# Lecture notes: a minibinder against NrdI

The target is the bacterial protein NrdI.

Target sequence: MIHIYYDSKTGNVQRFMDKLTQITGWHGHKITEDLEVTEPGHLVTFTTNFGQVPEQTLLFMKRASAMINSVTSSGNRNWGRNFGLAADKIAADFDIPLAFKFELSGTMEDINQFIDIIKNHNYDSERGSKKLDIA

Starting binder sequence: QLFKSFLLIIRKKGNEKIYLRFKKNGKGSEVFLLLFQGKKTQRYASKEEFYKAVKEEGLEEVIKVFEELIKELQ

Here is the predicted structure of the unmutated complex.
């Protein structure tokens, strides 16, 4: 099972996640202040005006970054070099791969490409994950 | 560049989970993360400080497994 933790303000990421989960059956978890992360997964967020990371996303990453294997951001190409910059900042600040960027709510091609990228990345995460029971 | 990391999931009796993560980022820096279920991620800048924290939590037996996983990753 693949887990996606996501932040959305204007509905773009929410619409992307609705299409994604309908197609894949993956578990989407909308970020809240109280969300506890018990499964490794991937982050999908958006970029604010002027290329900033959303505050809720930043607080979530400070709390749960040990469990987050990649970052993806929605963006707006009208901002040029600021397109999807939140993903770059999070990738750098929390030492995780930048997986993907998509414009606004994403196309079906974006959905398909994201699926392929995450499947390859989640496979690597599962190979690097071990469980140990102790008394 | 590919990031190299692993996650070690420790389960104690009573279903409490503890997460230990090692990363080697694209700059070659090593990062050690400790997360108790329901708490915040704790980041350690050195292996020595990380192992000290692991030992203080009574998890010393886990260190050998963690070292083997680091070796396998490289």
């Amino acid at each position: 099972m693949i887990h996606i933790y996501y932040d959305s303000k204007t509905g773009n990421v929410q619409r992307f996640m609705d299409k994604l989960t309908q197609i894949t059956g993956w578990h989407g978890h909308k970020i809240t202040e109280d969300l506890e992360v018990t499964e490794p997964g991937h982050l999908v967020t958006f970029t604010t005006n002027f290329g900033q990371v959303p505050e809720q996303t930043l607080l979530f990453m400070k709390r749960a970054s040990a469990m987050i294997n990649s970052v993806t951001s929605s963006g707006n190409r009208n901002w040029g070099r600021n397109f999807g910059l939140a993903a770059d900042k999070i990738a750098a600040d929390f030492d995780i791969p930048l997986a993907f960027k998509f414009e606004l709510s994403g196309t079906m091609e974006d959905i398909n490409q994201f699926i392929d990228i995450i499947k390859n990345h989640n496979y690597d995460s599962e190979r690097g994950s071990k469980k140990l029971d102790i008394a | 560049q590919l990031f190299k990391s692993f996650l070690l999931i420790i389960r104690k009796k009573g279903n409490e989970k503890i997460y230990l993560r090692f990363k080697k980022n694209g700059k070659g820096s090593e990062v050690f993360l400790l997360l108790f279920q329901g708490k915040k991620t704790q980041r350690y800048a050195s292996k020595e400080e990380f192992y000290k924290a692991v030992k203080e939590e009574g998890l010393e037996e886990v260190i050998k497994v963690f070292e083997e996983l680091i070796k396998e990753l490289q």

Every structure and every change in binding described here is the output of a computational model judging predicted interfaces; nothing has been measured in a laboratory.

## Round 1: positions 7 and 69

The starting design is the current lead. Two replacements go in together: L to E at position 7, in the binder's first strand, and L to T at position 69, in its second helix. Computed binding goes down by a large margin, and both are dropped. In the lead, L7 lies against the target's P40 and M67 while its backbone pairs with G128 and K130; L69 touches K130. The model finds no trustworthy placement for the variant, so there are no new contacts to read. A likely factor is the charge E7 brings to a greasy contact, though the pair can't be separated.

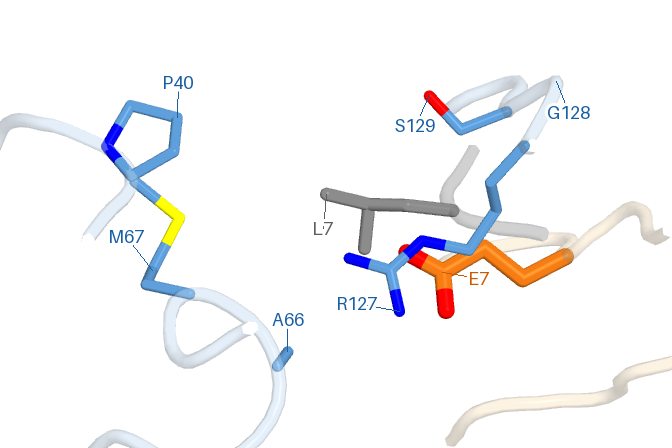
L to E at position 7, with the old side chain in gray, the new one in orange and target residues including P40, M67 and G128 in blue. Each close-up shows one of several predicted models, with close polar atoms joined by dashes; the discussion ignores those that don't recur across predictions.

## Round 2: positions 8 and 41

The next pair is L to E at position 8, in strand 1, and T to L at position 41, in a loop. The modelled interaction gets much weaker, and the lead is unchanged. Binder T41 has been busy: its backbone pairs with the target's R63, and its side chain hydrogen-bonds to the backbone of R63, S65 and A66. L8 rests on K130. The new pose is too uncertain to interpret, but leucine's side chain cannot form hydrogen bonds, which may explain part of the loss.

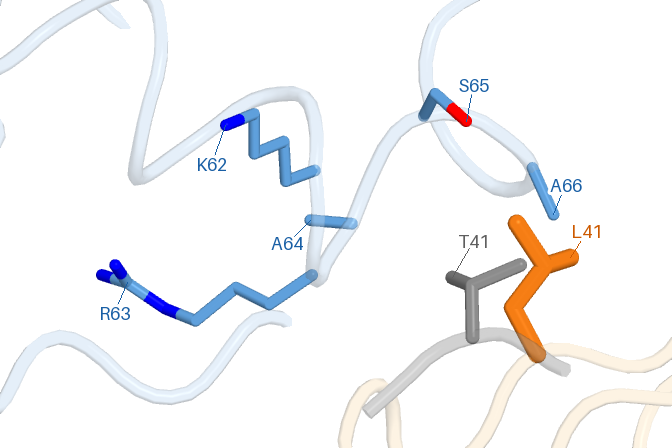
T to L at position 41, near target residues R63, S65 and A66.

## Round 3: positions 8 and 41

Now L becomes T at position 8 and T becomes I at position 41. Again computed binding falls steeply, and neither replacement is kept. The contacts at stake are the same: L8 against the target's K130, and T41's hydrogen bonds along R63, S65 and A66. Isoleucine, like leucine, has no side-chain group to make those bonds, a plausible contributor. With no reliable pose, the share owed to T8 stays unknown.

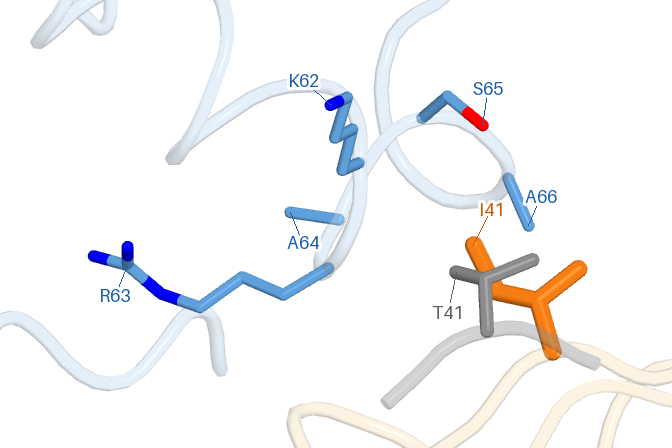
T to I at position 41, near target residues R63, S65 and A66.

## Round 4: positions 11 and 61

This round pairs R to L at position 11, in strand 1, with E to Y at position 61, in helix 2. The modelled interaction weakens sharply, so the lead stands. Binder R11 forms a salt bridge with the target's D133, while its backbone pairs with L132 and I134. E61 sits against I134. A neutral leucine cannot form the salt bridge, and that probably hurts; what Y61 does is hidden, because the variant has no dependable pose.

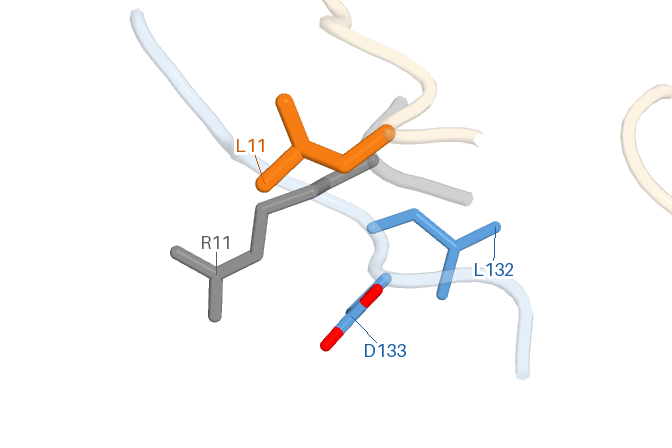
R to L at position 11, beside target residues L132 and D133.

## Round 5: positions 35 and 37

L to R at position 35, in strand 3, is tried with Q to E at position 37, in the following loop. The result is a large predicted loss, and both are discarded. L35 covers the target's A66 and M67, two nonpolar residues. Q37 has only slight contact with E36 and T38. The model cannot place the variant with confidence. One reasonable inference is that a charged arginine fits poorly against A66 and M67; E37 also brings a negative charge near E36, so the blame may be shared.

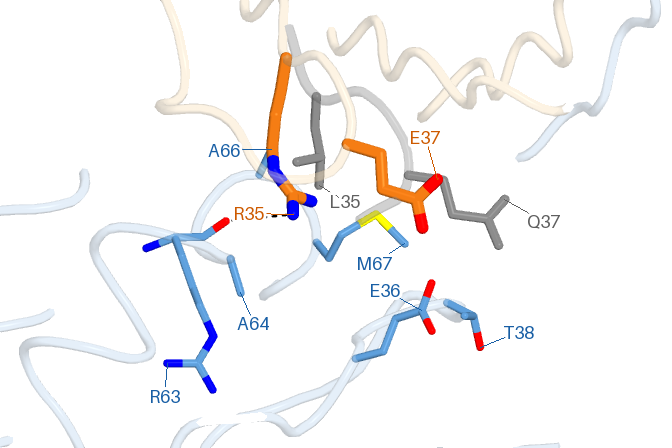
L to R at position 35 and Q to E at position 37, with target residues E36, T38, A66 and M67.

## Round 6: positions 13 and 23

Here K to V at position 13, in a loop, joins K to F at position 23, in strand 2. Computed binding drops heavily, and the lead keeps both lysines. K13 has little contact, just brushing the target's I134. K23 does more: its side chain hydrogen-bonds to the backbone of F94 and D95, and it also lies against D95. Phenylalanine can offer neither a side-chain hydrogen bond nor a positive charge, which may matter here. No convincing pose emerges to confirm it.

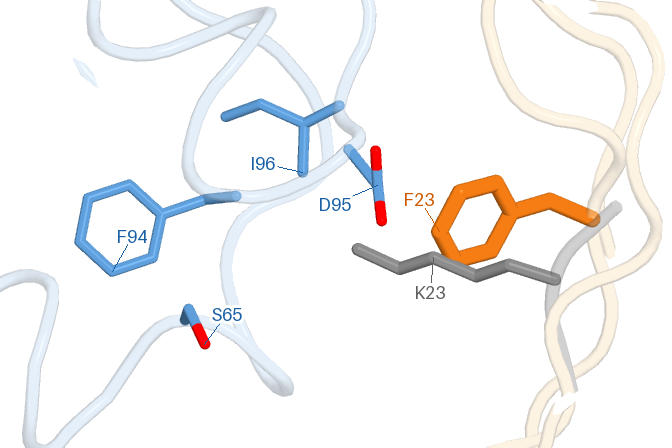
K to F at position 23, near target residues F94, D95 and I96.

## Round 7: positions 11 and 23

R to G at position 11 and K to H at position 23 are both in strands. Together they bring another large fall in predicted binding, and neither is carried forward. The lead loses R11's salt bridge to the target's D133, since glycine has no side chain to make one. K23's hydrogen bonds to the backbone of F94 and D95 are also put at risk, as histidine is shorter and often uncharged. The interface can't be modelled reliably, so these remain two suspects rather than one cause.

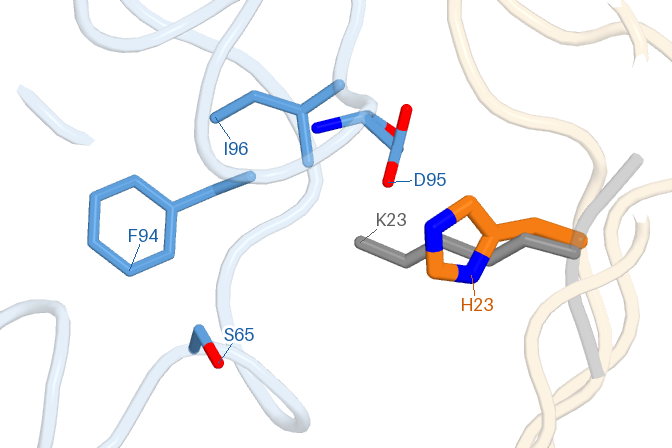
K to H at position 23, laid onto the earlier design's pose, near target residues F94, D95 and I96.

## Round 8: positions 10 and 65

The replacements are I to Q at position 10, in strand 1, and V to M at position 65, in helix 2. The modelled interaction becomes far weaker, leaving the lead as it was. I10 lies against the target's L132 and I134; V65 only grazes L132. Glutamine's polar end is probably a poor partner for those two greasy side chains. That is an inference from the old contacts alone, because the new ones can't be trusted.

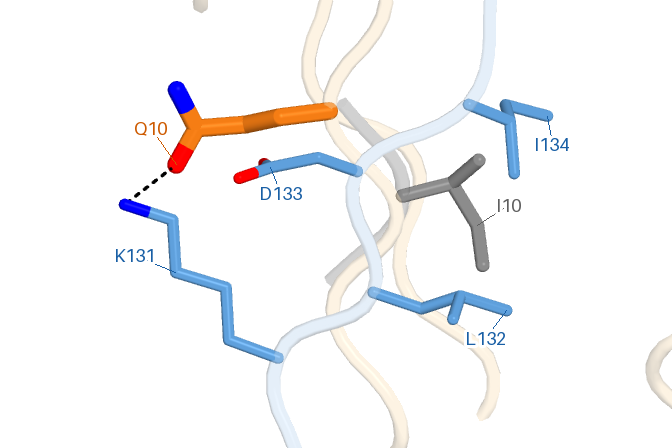
I to Q at position 10, near target residues L132 and I134.

## Round 9: positions 7 and 69

Positions 7 and 69 return, this time with L to N and L to Y. Predicted binding again suffers badly, and the two leucines stay. L7 meets the target's P40 and M67, and L69 meets K130. Asparagine is uncharged but still polar, so it likely gives up nonpolar contact at position 7. The variant's placement is unresolved, and Y69 may contribute too.

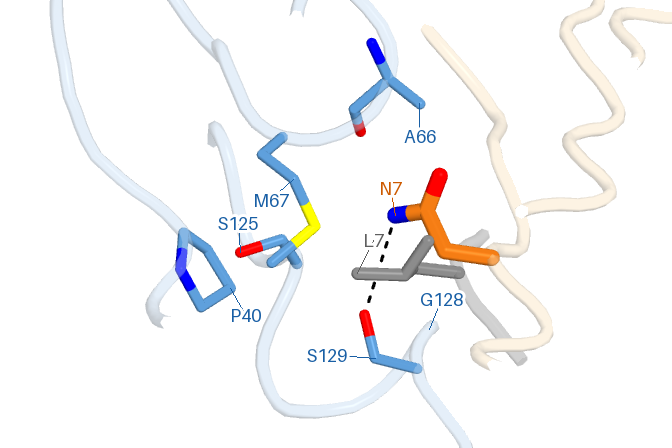
L to N at position 7, near target residues P40, M67 and G128.

## Round 10: positions 21 and 41

R to L at position 21, in strand 2, comes with T to S at position 41. Computed binding goes down greatly, and the lead is retained. R21's side chain hydrogen-bonds to the target's N69 and to the backbone of A66; leucine cannot replace those bonds, a likely cost. Serine keeps threonine's hydroxyl but lacks its methyl group, so the effect at position 41 is harder to guess. The pose is too doubtful to settle the matter.

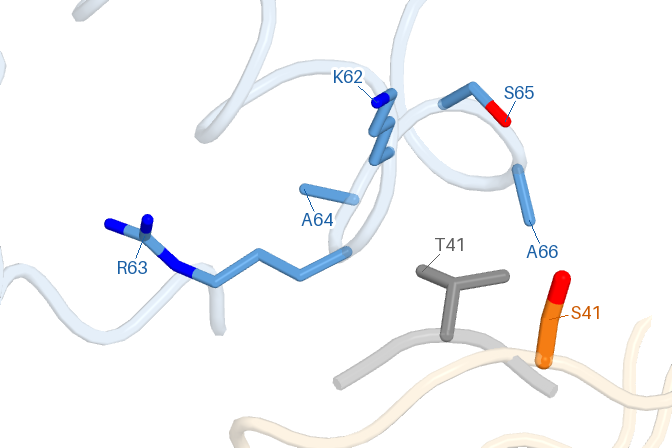
T to S at position 41, near target residues R63, S65 and A66.

## Round 11: positions 9 and 40

I to M at position 9, in strand 1, is combined with K to R at position 40, in a loop. Computed binding is essentially unchanged, so the lead is not replaced. This variant does have a readable pose. M9 keeps its backbone pairing with the target's K130 and L132 and its contact with K131, adding P40. R40 still rests on R63. Elsewhere, K13 gains backbone pairing with I134, while N25 loses its hydrogen bond to D95. Similar side chains making similar contacts plausibly explain the level result.

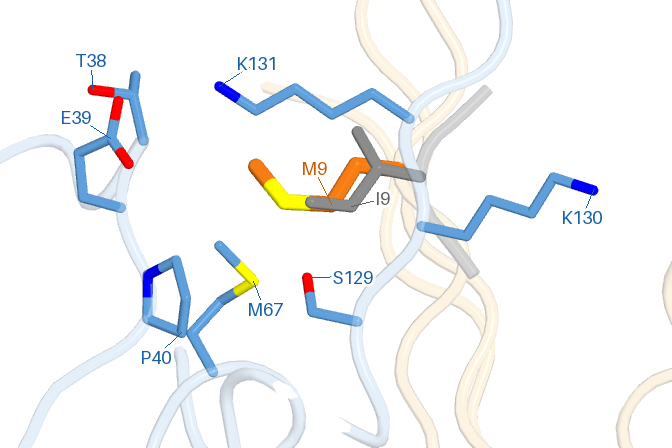
I to M at position 9, near target residues P40, K130 and K131.

## Round 12: positions 11 and 43

Two arginines are replaced: R to A at position 11 and R to M at position 43, in strand 4. The modelled interaction gets much weaker, and both arginines remain in the lead. R11 forms a salt bridge with the target's D133, and R43 forms one with D95. Neither alanine nor methionine carries a charge, so losing both attractions is a sensible explanation. The model gives no firm pose, and can't say which loss weighs more.

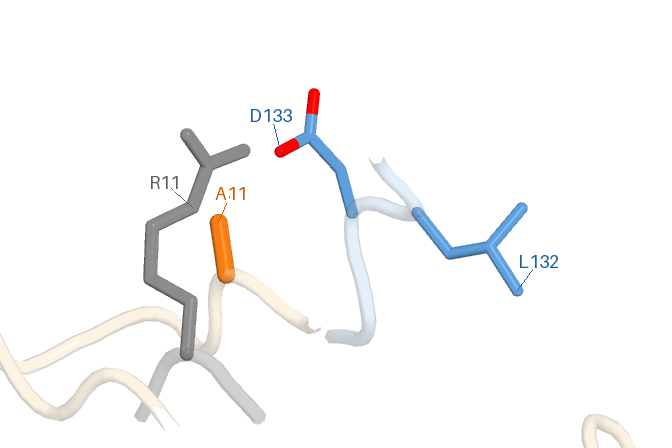
R to A at position 11, beside target residues L132 and D133.

## Round 13: positions 19 and 41

Y to F at position 19, in strand 2, is paired with T to V at position 41. Predicted binding goes down, plainly though not drastically, and the lead holds. F19 still touches the target's M67 but loses the hydrogen bond Y19's side chain makes to the backbone of T38. V41 keeps the backbone pairing with R63 but not the side-chain bonds to R63, S65 and A66. Both new side chains lack a hydroxyl, which fits the loss.

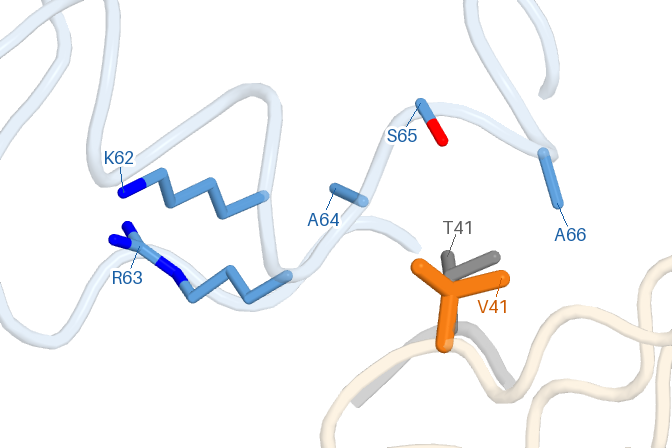
T to V at position 41, near target residues R63, S65 and A66.

## Round 14: positions 3 and 11

F to V at position 3, in the loop before strand 1, joins R to K at position 11. The computed result is a clear weakening, and neither is adopted. F3 touches the target's D95, I96 and P97; the smaller V3 touches D124 instead. K11 keeps its backbone pairing with L132 and I134 and stays against D133, but the salt bridge is no longer seen. The lost aromatic surface at position 3 may account for some of the drop.

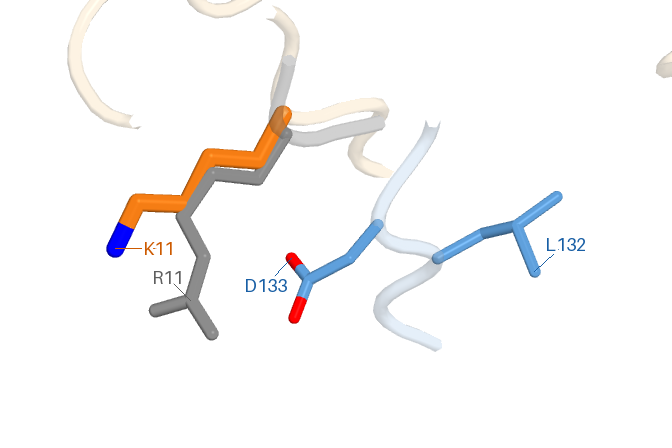
R to K at position 11, beside target residues L132 and D133.

## Round 15: positions 8 and 31

L to E at position 8 is tried again, now with V to F at position 31, in strand 3. Predicted binding collapses once more, and the lead stays put. L8 lies against the target's K130, and V31 has only marginal contact with D95. Opposite charges on E8 and K130 might have looked attractive, yet no credible pose shows them pairing. The contacts do not explain the size of the loss.

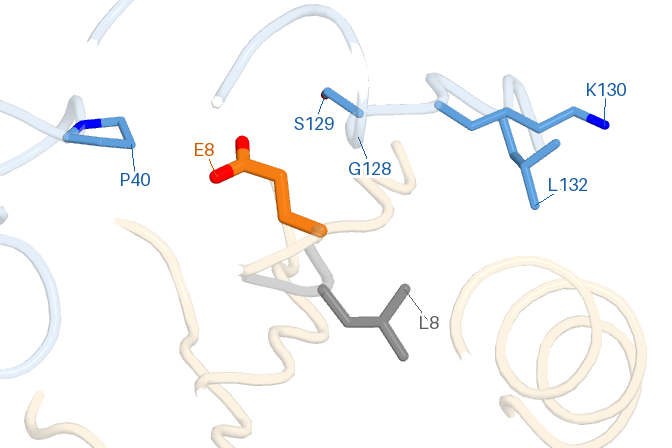
L to E at position 8, near target residues K130 and L132.

## Round 16: positions 13 and 35

K to W at position 13 and L to D at position 35 come next. The modelled interaction again weakens severely, and both are rejected. L35 covers the target's A66 and M67, where a charged aspartate is likely unwelcome. K13 has only a light touch on I134, so the old contacts say little about W13. The variant itself can't be placed reliably.

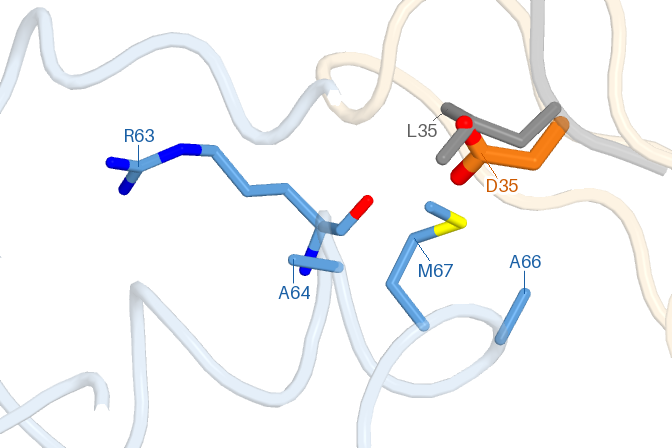
L to D at position 35, near target residues A66 and M67.

## Round 17: positions 9 and 12

I to S at position 9 and K to R at position 12 both fall in strand 1. Computed binding goes up by a large margin, and this variant becomes the current lead. S9 keeps the same contacts as I9: backbone pairing with the target's K130 and L132, and contact with K131. R12 still lies against I134. Nearby, K13 gains backbone pairing with I134, while L7 loses its pairing with G128. Serine's polar side chain may sit more easily beside charged K131, but the contacts don't account for so large a gain.

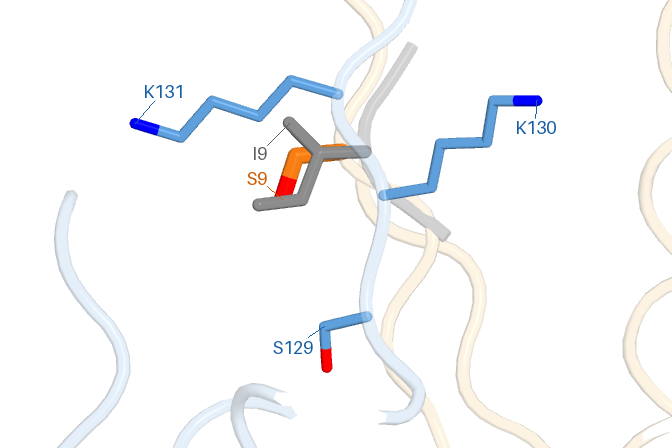
I to S at position 9, near target residues K130 and K131.

## Round 18: positions 6 and 7

Built on the new lead, this round takes F to Y at position 6 and L to V at position 7, neighbours in strand 1. Predicted binding falls far, and S9 and R12 continue without them. L7 touches the target's P40 and M67, and its backbone bonds to S129 and K130. F6 rests on G128. Valine is nonpolar but smaller than leucine, so it may fill the space less well. Without a secure pose, Y6 is equally open to suspicion.

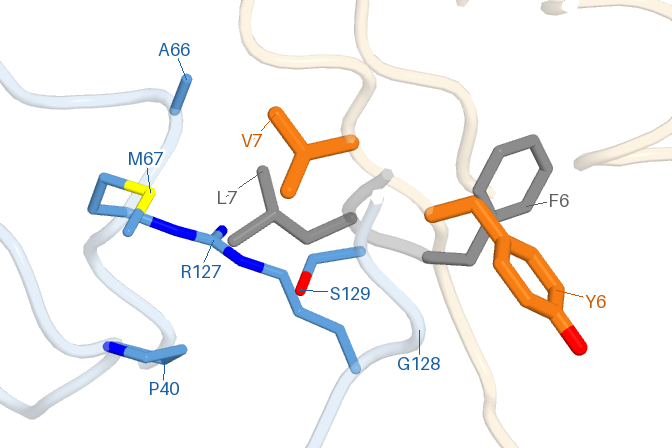
F to Y at position 6 and L to V at position 7, near target residues P40, M67 and G128.

## Round 19: positions 23 and 40

K to R at position 23 is combined with K to G at position 40. The modelled interaction gets stronger, a clear gain, and both replacements join the lead. R23 swaps K23's bonds to the backbone of F94 and D95 for side-chain bonds to the backbone of S65 and I68, and rests on I96. G40 barely reaches the target's R63. Arginine's larger, multiply bonding side chain may help; removing a positive charge near R63 may help too.

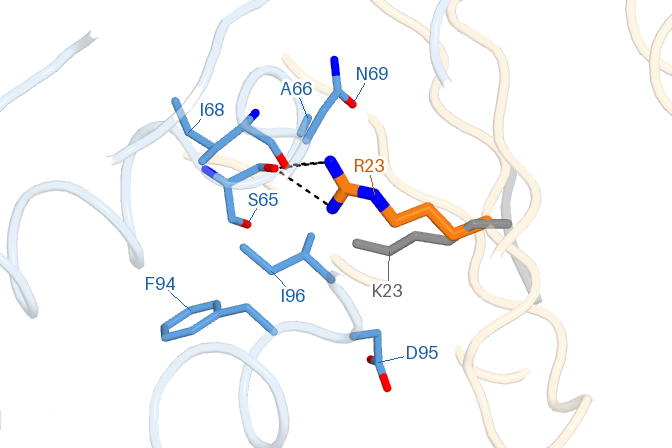
K to R at position 23, near target residues S65, I68, D95 and I96.

## The final design

The best design overall is the one from Round 19, carrying S9, R12, R23 and G40. Its computed binding is far stronger than the start's, and its predicted interface is confident.

Final binder sequence: QLFKSFLLSIRRKGNEKIYLRFRKNGKGSEVFLLLFQGKGTQRYASKEEFYKAVKEEGLEEVIKVFEELIKELQ

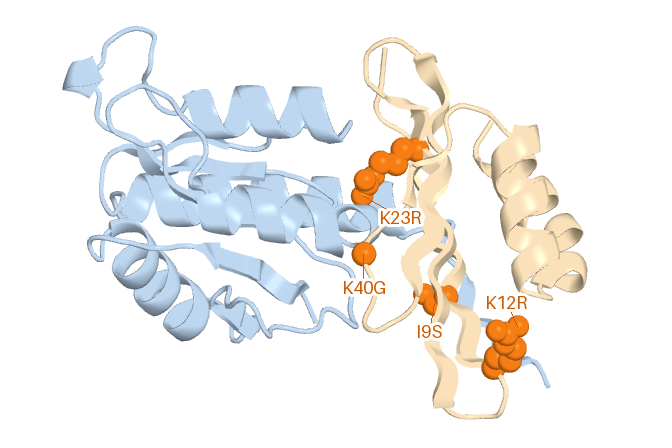
The whole final complex, with the target in pale blue, the binder in pale orange and the changed side chains as orange spheres.

## What this target wants from a binder

The predictions favor a binder whose first strand pairs with the target's strand from K130 to I134. Along it, position 7 favors leucine against P40 and M67: charged, polar and smaller nonpolar replacements all lose, though always with a partner change. Position 10 seems to want a greasy side chain for I134, and position 35 one for A66 and M67; avoid charge at 35. Position 8 looks best left as leucine, for reasons the contacts leave unclear.

Position 11 favors arginine, facing D133. Every replacement there loses, and lysine, which keeps the charge, comes with a smaller loss than the neutral ones. Position 41 favors threonine, whose side chain bonds to the backbone from R63 to A66; even serine appears in a losing pair. Positions 19, 21 and 43 probably deserve their tyrosine and arginines, but each is tested only once, in company.

Position 23 favors a long, positively charged side chain that can hydrogen-bond, with arginine ahead of lysine in the one pair that tests it. Position 9 tolerates methionine and appears to welcome serine, while position 40 accepts lysine, arginine or glycine. Since S9 arrives with R12, and R23 with G40, testing each alone would be the natural next step.